The surface this binder covers is mostly β-strand: an exposed strand of the target, a cupin domain-containing protein from Bacillota, and the sheet beside it. The binder, a 78-residue minibinder, lays its second strand along the exposed one and rests a helix against the neighboring side chains.

Target sequence: MYGKGRAFTHCTLQPGCSIGFHLHENESETYYIYSGTGEFNDNGVISTVSAGDVTFTGAGEGHGLKNIGSEPLEFIALILYK

Starting binder: QKAMEIIAFVNKKLGLIFADITIYGDSEEVTKIHIKYQKILMELQGMGLSAKEVKKIIEEKLADYKDYYELNVYEINN

In silico complex, binder last:
Amino acid sequence: MYGKGRAFTHCTLQPGCSIGFHLHENESETYYIYSGTGEFNDNGVISTVSAGDVTFTGAGEGHGLKNIGSEPLEFIALILYK
Amino acid sequence: QKAMEIIAFVNKKLGLIFADITIYGDSEEVTKIHIKYQKILMELQGMGLSAKEVKKIIEEKLADYKDYYELNVYEINN
Repeated sequence: MYGKGRAFTHCTLQPGCSIGFHLHENESETYYIYSGTGEFNDNGVISTVSAGDVTFTGAGEGHGLKNIGSEPLEFIALILYK
Repeated sequence: QKAMEIIAFVNKKLGLIFADITIYGDSEEVTKIHIKYQKILMELQGMGLSAKEVKKIIEEKLADYKDYYELNVYEINN
């Protein structure tokens, strides 16, 4: 169980900043949105995320996240190997 | 703050490097920074490096972007 985790980090995007769309090959990535408002790209499907929302992107999939608000967008990122 | 304490606890239990990054600047440069940051951090896991060493390596590899991020790496046990 414990050997599968590769990153558990805190991240902040200032207003207007983004993580562009990108693919995950042999890992999944989960975002837990802690505060702020973001635009989440889920394999090309756009949605709005805010505090309390969780996203999941599996191996072979892609995602992106943009801060569309005026406050810092804070989230926790968990990367697990497949 | 509570989120940081939880993340620190989990990283300690998993034996993972605890890092925190803030991203500034325009979207194209920001995209490269975060993606590169994560790949480097994952490569360094399990190598027995100190927080200071990890921070130095990441900042050296992201030197072209030095004005677009702020990186902290933590010693979890102390």

All structures and outcomes here are computed, and none has been confirmed by experiment. Each step mutates the incumbent, the best design so far, and is compared with it.

Step 1. Weaker or stronger: the binder with tyrosine in place of Leu14 and tryptophan in place of Met42?

Prediction: Weaker. Position 14, in a loop, loses its contact with target Tyr2. On the helix, Trp42 leaves target Ile79 for Gly5, Arg6 and Tyr81. The larger ring reaches more residues, but that apparently does not make up for what is lost.

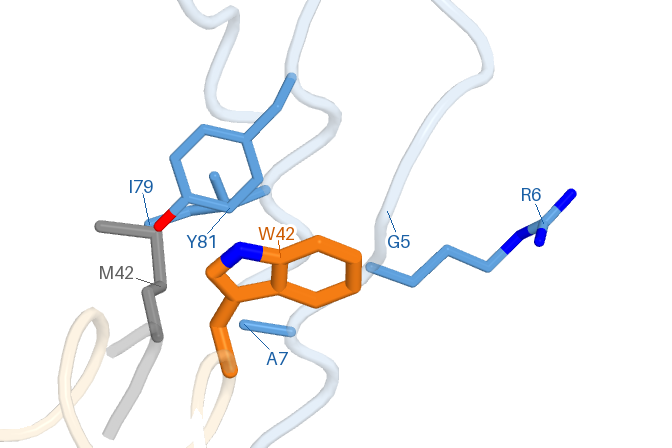
Tryptophan in place of Met42 near target Arg6, Ile79 and Tyr81, with the old side chain gray, the new one orange and target residues blue. Only one of the repeated predictions is pictured each time, with dashes for its possible hydrogen bonds; only those that persist from model to model count as bonds in the text.

Step 2. Is the variant with valine in place of Ile23 and isoleucine in place of Tyr37 an improvement or a regression?

Prediction: A regression. Ile23 makes backbone hydrogen bonds with target Thr12 and Gln14 and packs against Leu13. The shorter valine keeps only glancing contact, suggesting that side-chain packing helps hold the strands together. Position 37 also loses its light touch on target Thr9.

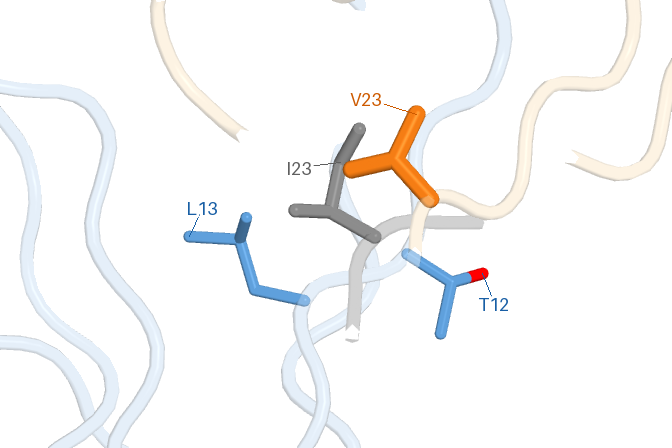
Valine in place of Ile23, with target Thr12 and Leu13.

Step 3. Does isoleucine in place of Asn11, with threonine in place of Asp20, give the target a stronger partner?

Prediction: No, a weaker one. Ile11 still lies against target Phe8, and Thr20 against His10, but each position loses its hydrogen bond to that residue. New bonds to target Thr9 do not appear to compensate.

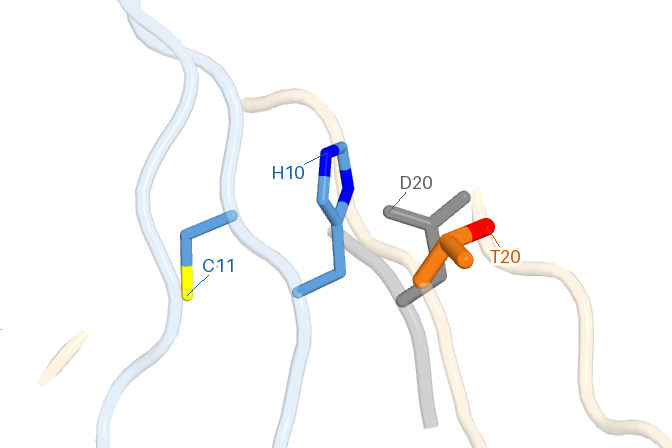
Threonine in place of Asp20, with target His10 and Cys11.

Step 4. Weaker or stronger: alanine in place of Val10, glutamine in place of Leu16 and asparagine in place of Leu41?

Prediction: Much weaker, with no reliable placement on the target. In the incumbent, Val10 meets target Phe8, Leu16 meets Arg6, and Leu41 grazes Ala7 and Thr9. Shrinking these hydrophobic side chains or making them polar could undermine the interface or the binder's own fold.

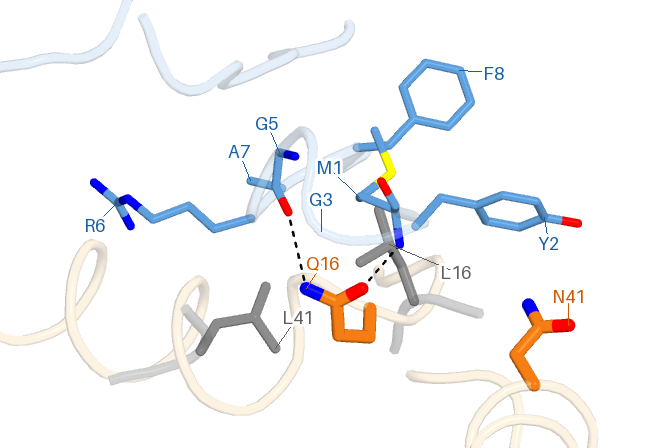
Glutamine in place of Leu16 and asparagine in place of Leu41, near target Arg6, Ala7 and Phe8.

Step 5. Is asparagine in place of Val30, with isoleucine in place of His34, an improvement or a regression?

Prediction: A large regression, and the binding mode becomes uncertain. Both positions are on the helix, where Val30 covers target Cys17 and Ser18, and His34 covers Ile19. Losing a small hydrophobic group, a flat ring or both may spoil the fit.

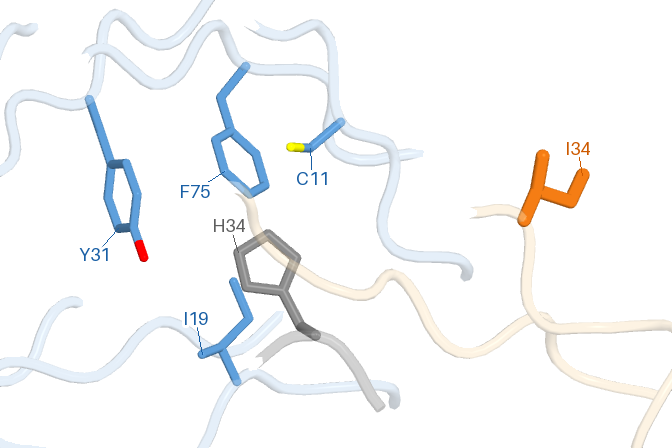
Isoleucine in place of His34, overlaid on the earlier pose, with target Cys11, Ile19, Tyr31 and Phe75.

Step 6. Does serine in place of Asp20, with glutamate in place of Ile23, make a stronger partner?

Prediction: No, a far weaker one that finds no dependable pose. Asp20 hydrogen-bonds to target His10 in the incumbent, and Ile23 rests on Leu13. A charge beside that leucine is a plausible cause, though the mutations are not tested separately.

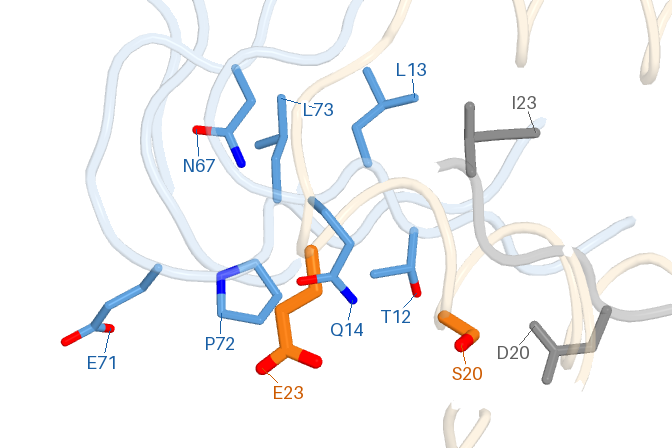
Glutamate in place of Ile23 and serine in place of Asp20, overlaid on the earlier pose, with target Thr12, Leu13 and Gln14.

Step 7. Weaker or stronger: isoleucine in place of Asp20 and threonine in place of Ser27?

Prediction: Neither. Ile20 packs on target His10 without a hydrogen bond, while loop residue Thr27 gains one to target Ser18. Other contacts come and go, and the exchanges seem to cancel. The starting design remains the incumbent.

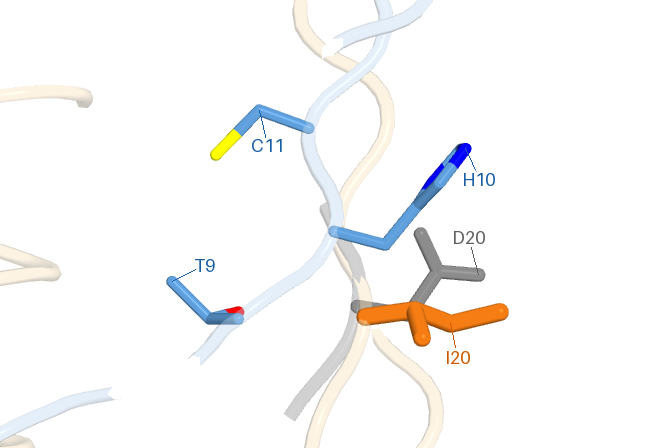
Isoleucine in place of Asp20, with target Thr9, His10 and Cys11.

Step 8. Is leucine in place of both Ile23 and Ile35 an improvement or a regression?

Prediction: An improvement, and both mutations are kept. Leu23 retains the backbone bonds and the packing on target Leu13, and Leu35 still meets His22. These unchanged contacts do not explain the gain. Leucine may fit more closely, and it generally suits a helical position such as 35 better than isoleucine does.

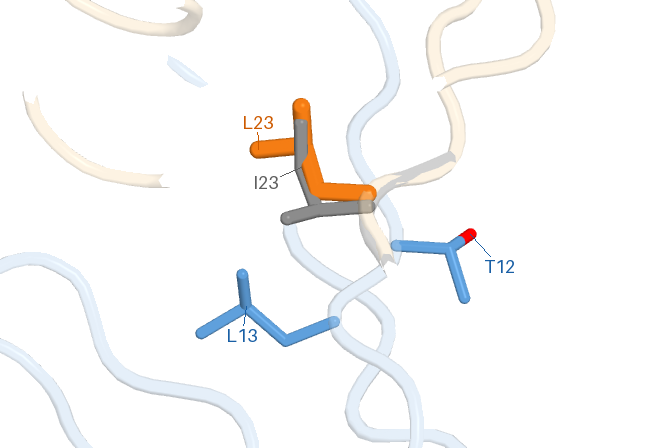
Leucine in place of Ile23, with target Thr12 and Leu13.

Step 9. Does lysine in place of Leu23, with asparagine in place of Leu41, make a stronger partner?

Prediction: No, a far weaker one. Both positions keep their contacts, so the cause is not evident there. Lysine brings a charge next to target Leu13, and asparagine may deprive the helix of hydrophobic support.

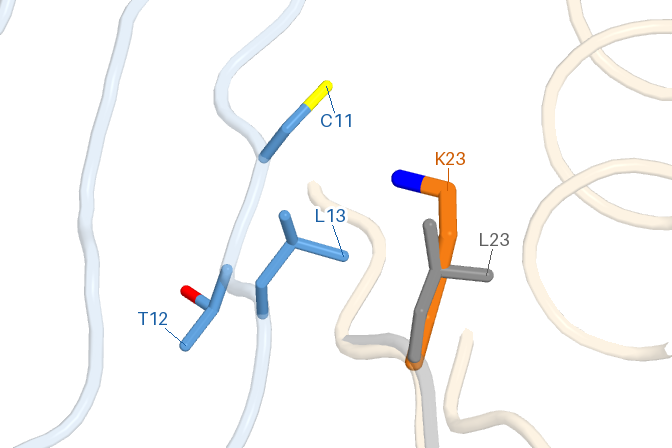
Lysine in place of Leu23, with target Cys11, Thr12 and Leu13.

Step 10. Weaker or stronger: methionine in place of Ala19 and alanine in place of Leu41?

Prediction: Weaker. Met19 keeps its backbone pairing with target His10 and adds packing on Thr9. Ala41, like the leucine, only brushes the target, but nearby binder Gln45 loses its bond to the backbone of target Arg6. Leu41 may help position that end of the helix.

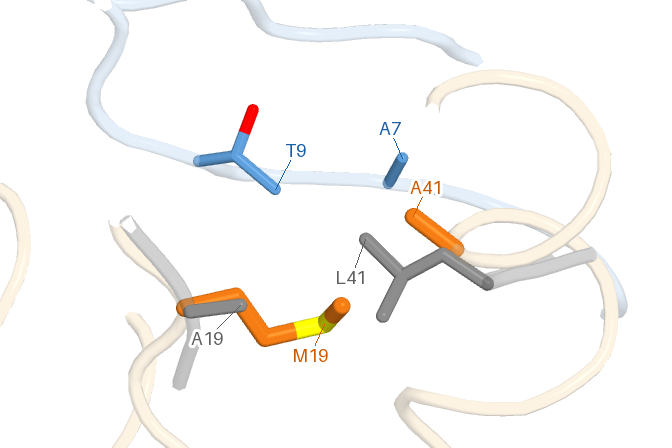
Methionine in place of Ala19 and alanine in place of Leu41, with target Ala7 and Thr9.

Step 11. Is serine in place of Asp20, with tyrosine in place of His34, an improvement or a regression?

Prediction: An improvement, and the pair joins the incumbent. His34 packs only on target Ile19, whereas Tyr34 also reaches Cys11, Glu29, Tyr31 and Phe75 and hydrogen-bonds to Glu29. A larger aromatic ring seems well suited to this mostly hydrophobic patch. Ser20 forms a bond to target His10 that Asp20 no longer makes, so the credit may be shared.

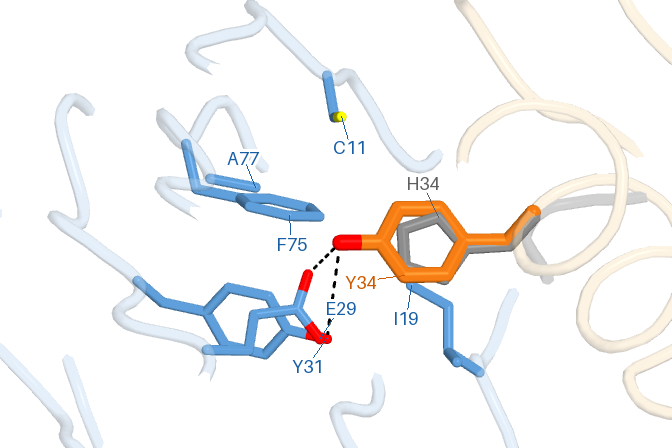
Tyrosine in place of His34, with target Cys11, Ile19, Glu29, Tyr31 and Phe75.

Step 12. Does arginine in place of Lys2, with alanine in place of Val30, make a stronger partner?

Prediction: No, a far weaker one, with no trustworthy pose. Lys2 merely skims the target's Tyr34, while Val30 packs on target Cys17, Ser18 and Ile19. Together with step 5, this suggests that valine's hydrophobic bulk matters here.

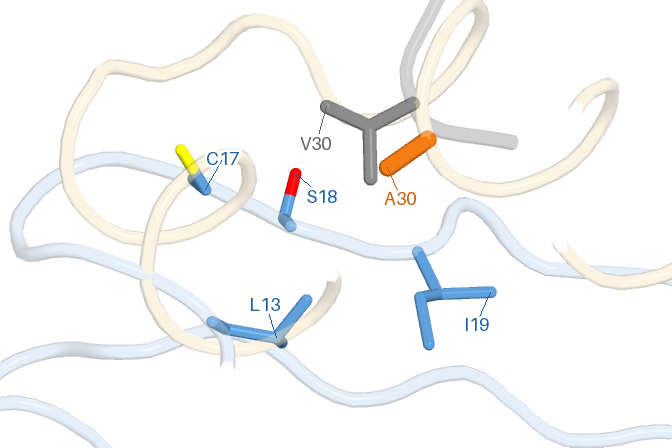
Alanine in place of Val30, overlaid on the earlier pose, with target Cys17, Ser18 and Ile19.

Step 13. Weaker or stronger: methionine in place of Lys2 and threonine in place of Ile7?

Prediction: Neither, so the incumbent stays. The pose shifts, and neither new residue keeps steady contact. Ile7's packing on target Phe8, His10 and Ile76 disappears, but binder Ala19 gains backbone pairing with Phe8. The packing from the binder's first strand appears replaceable.

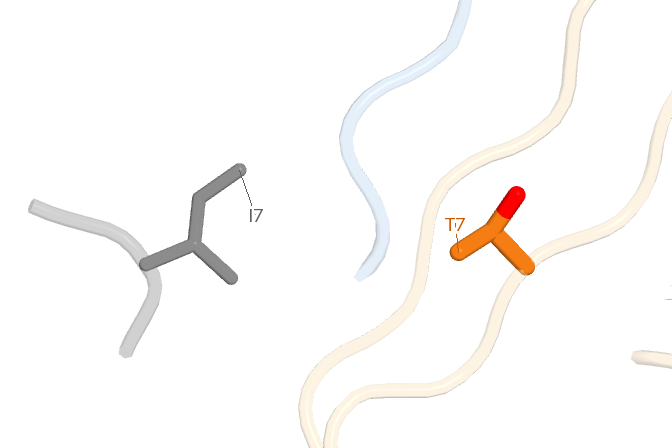
Threonine in place of Ile7, with the old binder overlaid on the new pose and no target residue close enough to draw.

Step 14. Is asparagine in place of Ile7, with tyrosine in place of Phe9, an improvement or a regression?

Prediction: An improvement, and both carry forward. The pose shifts, and position 7 trades its hydrophobic packing for backbone pairing with target His10. Position 9 has no steady contact before or after. On the helix, Gln38 gains a bond to target Thr9 and Met42 meets Ala7, so the benefit may lie in the new seating.

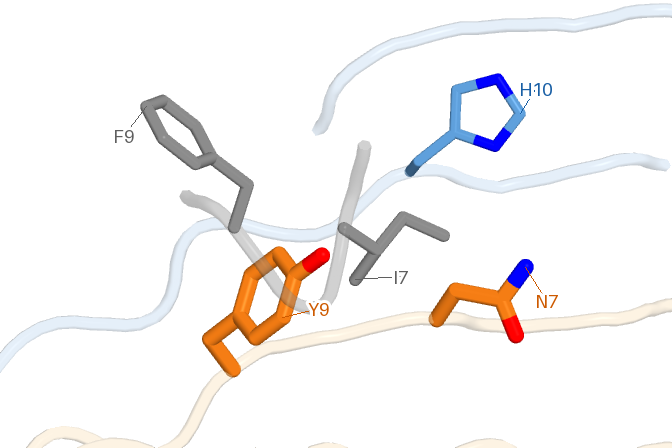
Asparagine in place of Ile7 and tyrosine in place of Phe9, with target His10 and the old binder overlaid on the new pose.

Step 15. Does histidine in place of Lys2, with methionine in place of Thr31, make a stronger partner?

Prediction: No, a weaker one. Thr31 hydrogen-bonds to the backbone of target Gly20. Methionine still packs there but has no hydroxyl, and the lost bond is the likelier cost. Position 2 gives up only a faint contact with target Gln14.

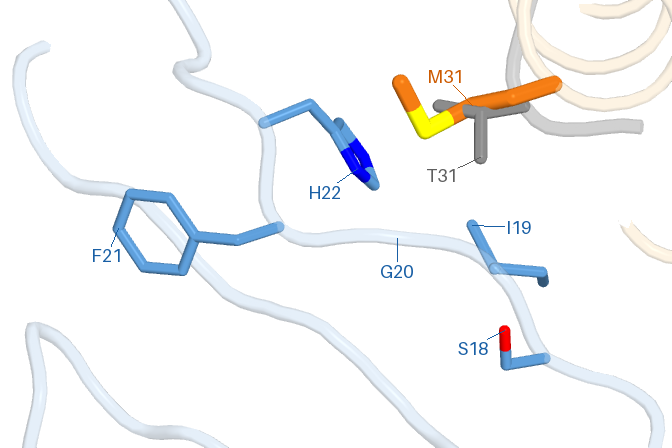
Methionine in place of Thr31, with target Ile19, Gly20 and His22.

Step 16. Weaker or stronger: glutamate in place of Gly25, phenylalanine in place of Tyr37 and proline in place of Lys66?

Prediction: Stronger, and all three are kept. None of these positions has steady target contact beforehand, and afterward only Glu25 grazes Cys17. Binder Tyr34 gains packing on target Cys11 but loses its bond to Glu29. The contacts offer little explanation, although replacing glycine and adding proline could stiffen the loops.

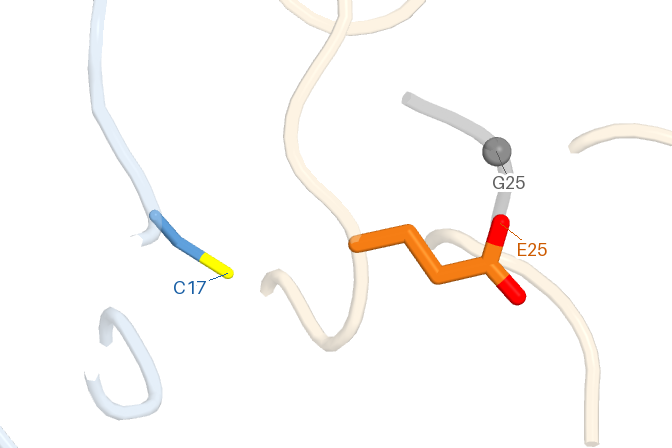
Glutamate in place of Gly25, with target Cys17 and the old binder overlaid on the new pose.

Step 17. Is asparagine in place of Leu35, with glutamate in place of Met42, an improvement or a regression?

Prediction: A large regression. Asn35 adds a hydrogen bond to target His22, Glu42 adds one to Tyr81, and binder Lys39 forms a salt bridge with Glu27. However, Glu42 also sits near the like charge of target Glu27. That repulsion and the loss of hydrophobic cover on His22 and Ile79 probably outweigh the new bonds.

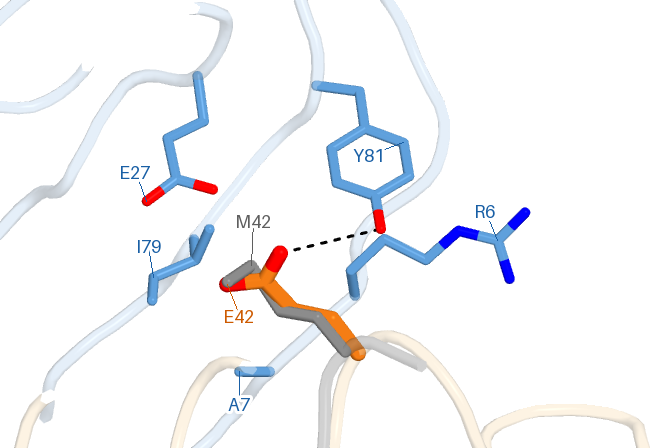
Glutamate in place of Met42, with target Arg6, Glu27, Ile79 and Tyr81.

Step 18. Does threonine in place of Ala19, with phenylalanine in place of Leu23, make a stronger partner?

Prediction: No, a far weaker one. Ala19 pairs with the backbone of target Phe8 and His10, and Leu23 with that of Thr12 and Gln14. Neither replacement holds steady contact, so extra bulk at one or both sites may push the strands apart.

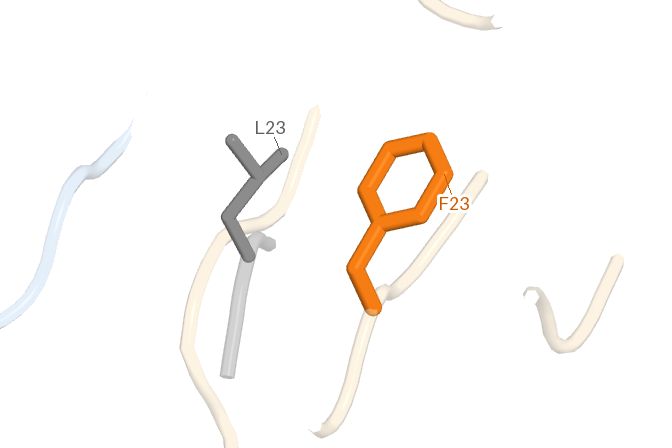
Phenylalanine in place of Leu23, with the old binder overlaid on the new pose and no target residue close enough to draw.

Step 19. Weaker or stronger: aspartate in place of Ser20 and phenylalanine in place of Tyr69?

Prediction: Weaker. Asp20 packs on target His10, which Ser20 only brushes, and position 69 has no steady contact either way. The binder's first residues regain contacts, but its Phe18 and Ala19 lose their hold on target Phe8. Looser strand pairing may be the cost.

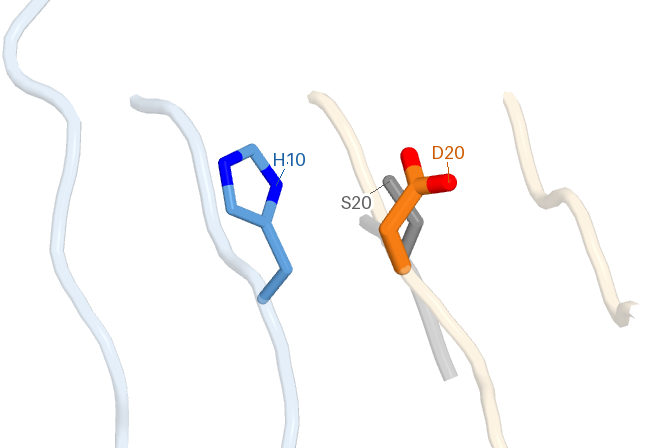
Aspartate in place of Ser20, with target His10.

The best design is the one from step 16, predicted to bind far more strongly than the start and with a confidently modelled interface. It carries Asn7, Tyr9, Ser20, Leu23, Glu25, Tyr34, Leu35, Phe37 and Pro66.

Final binder: QKAMEINAYVNKKLGLIFASITLYEDSEEVTKIYLKFQKILMELQGMGLSAKEVKKIIEEKLADYPDYYELNVYEINN

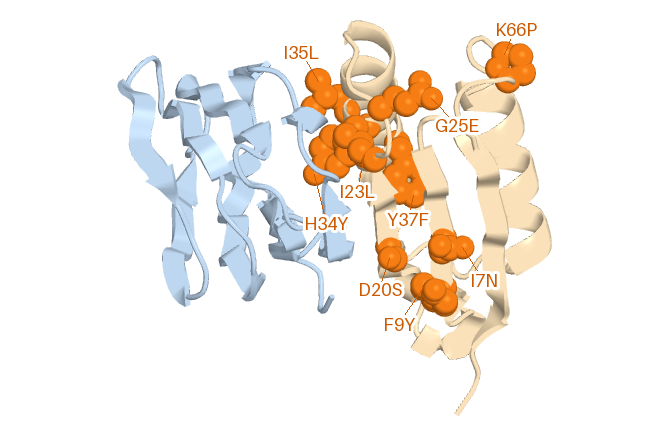
The whole final complex, with the target pale blue, the binder pale orange and the side chains that differ from the start as orange spheres.

For this target, the predictions favor a strand whose residues 19, 21 and 23 pair with the target backbone from Phe8 to Gln14. They prefer small side chains on that strand, Ala19 and Ser20, and a mid-sized hydrophobic one, Leu23, against target Leu13.

On the helix, they favor Val30, a hydroxyl at 31 for the backbone of target Gly20, and tyrosine at 34 over target Cys11 and Ile19. Hydrophobic side chains suit 35, against target His22, and 42, against Ile79, with Leu41 retained beside it. Binder Gln38 and Gln45 supply hydrogen bonds to target Thr9 and Arg6.

Because the mutations come in groups, each preference is an inference. The predictions argue against charge or a poor size match at 23, bulk at 19, small or polar replacements at 30 and 41, and an acid at 42 near target Glu27. Extra hydrogen bonds are not expected to help if they cost hydrophobic packing or strand pairing.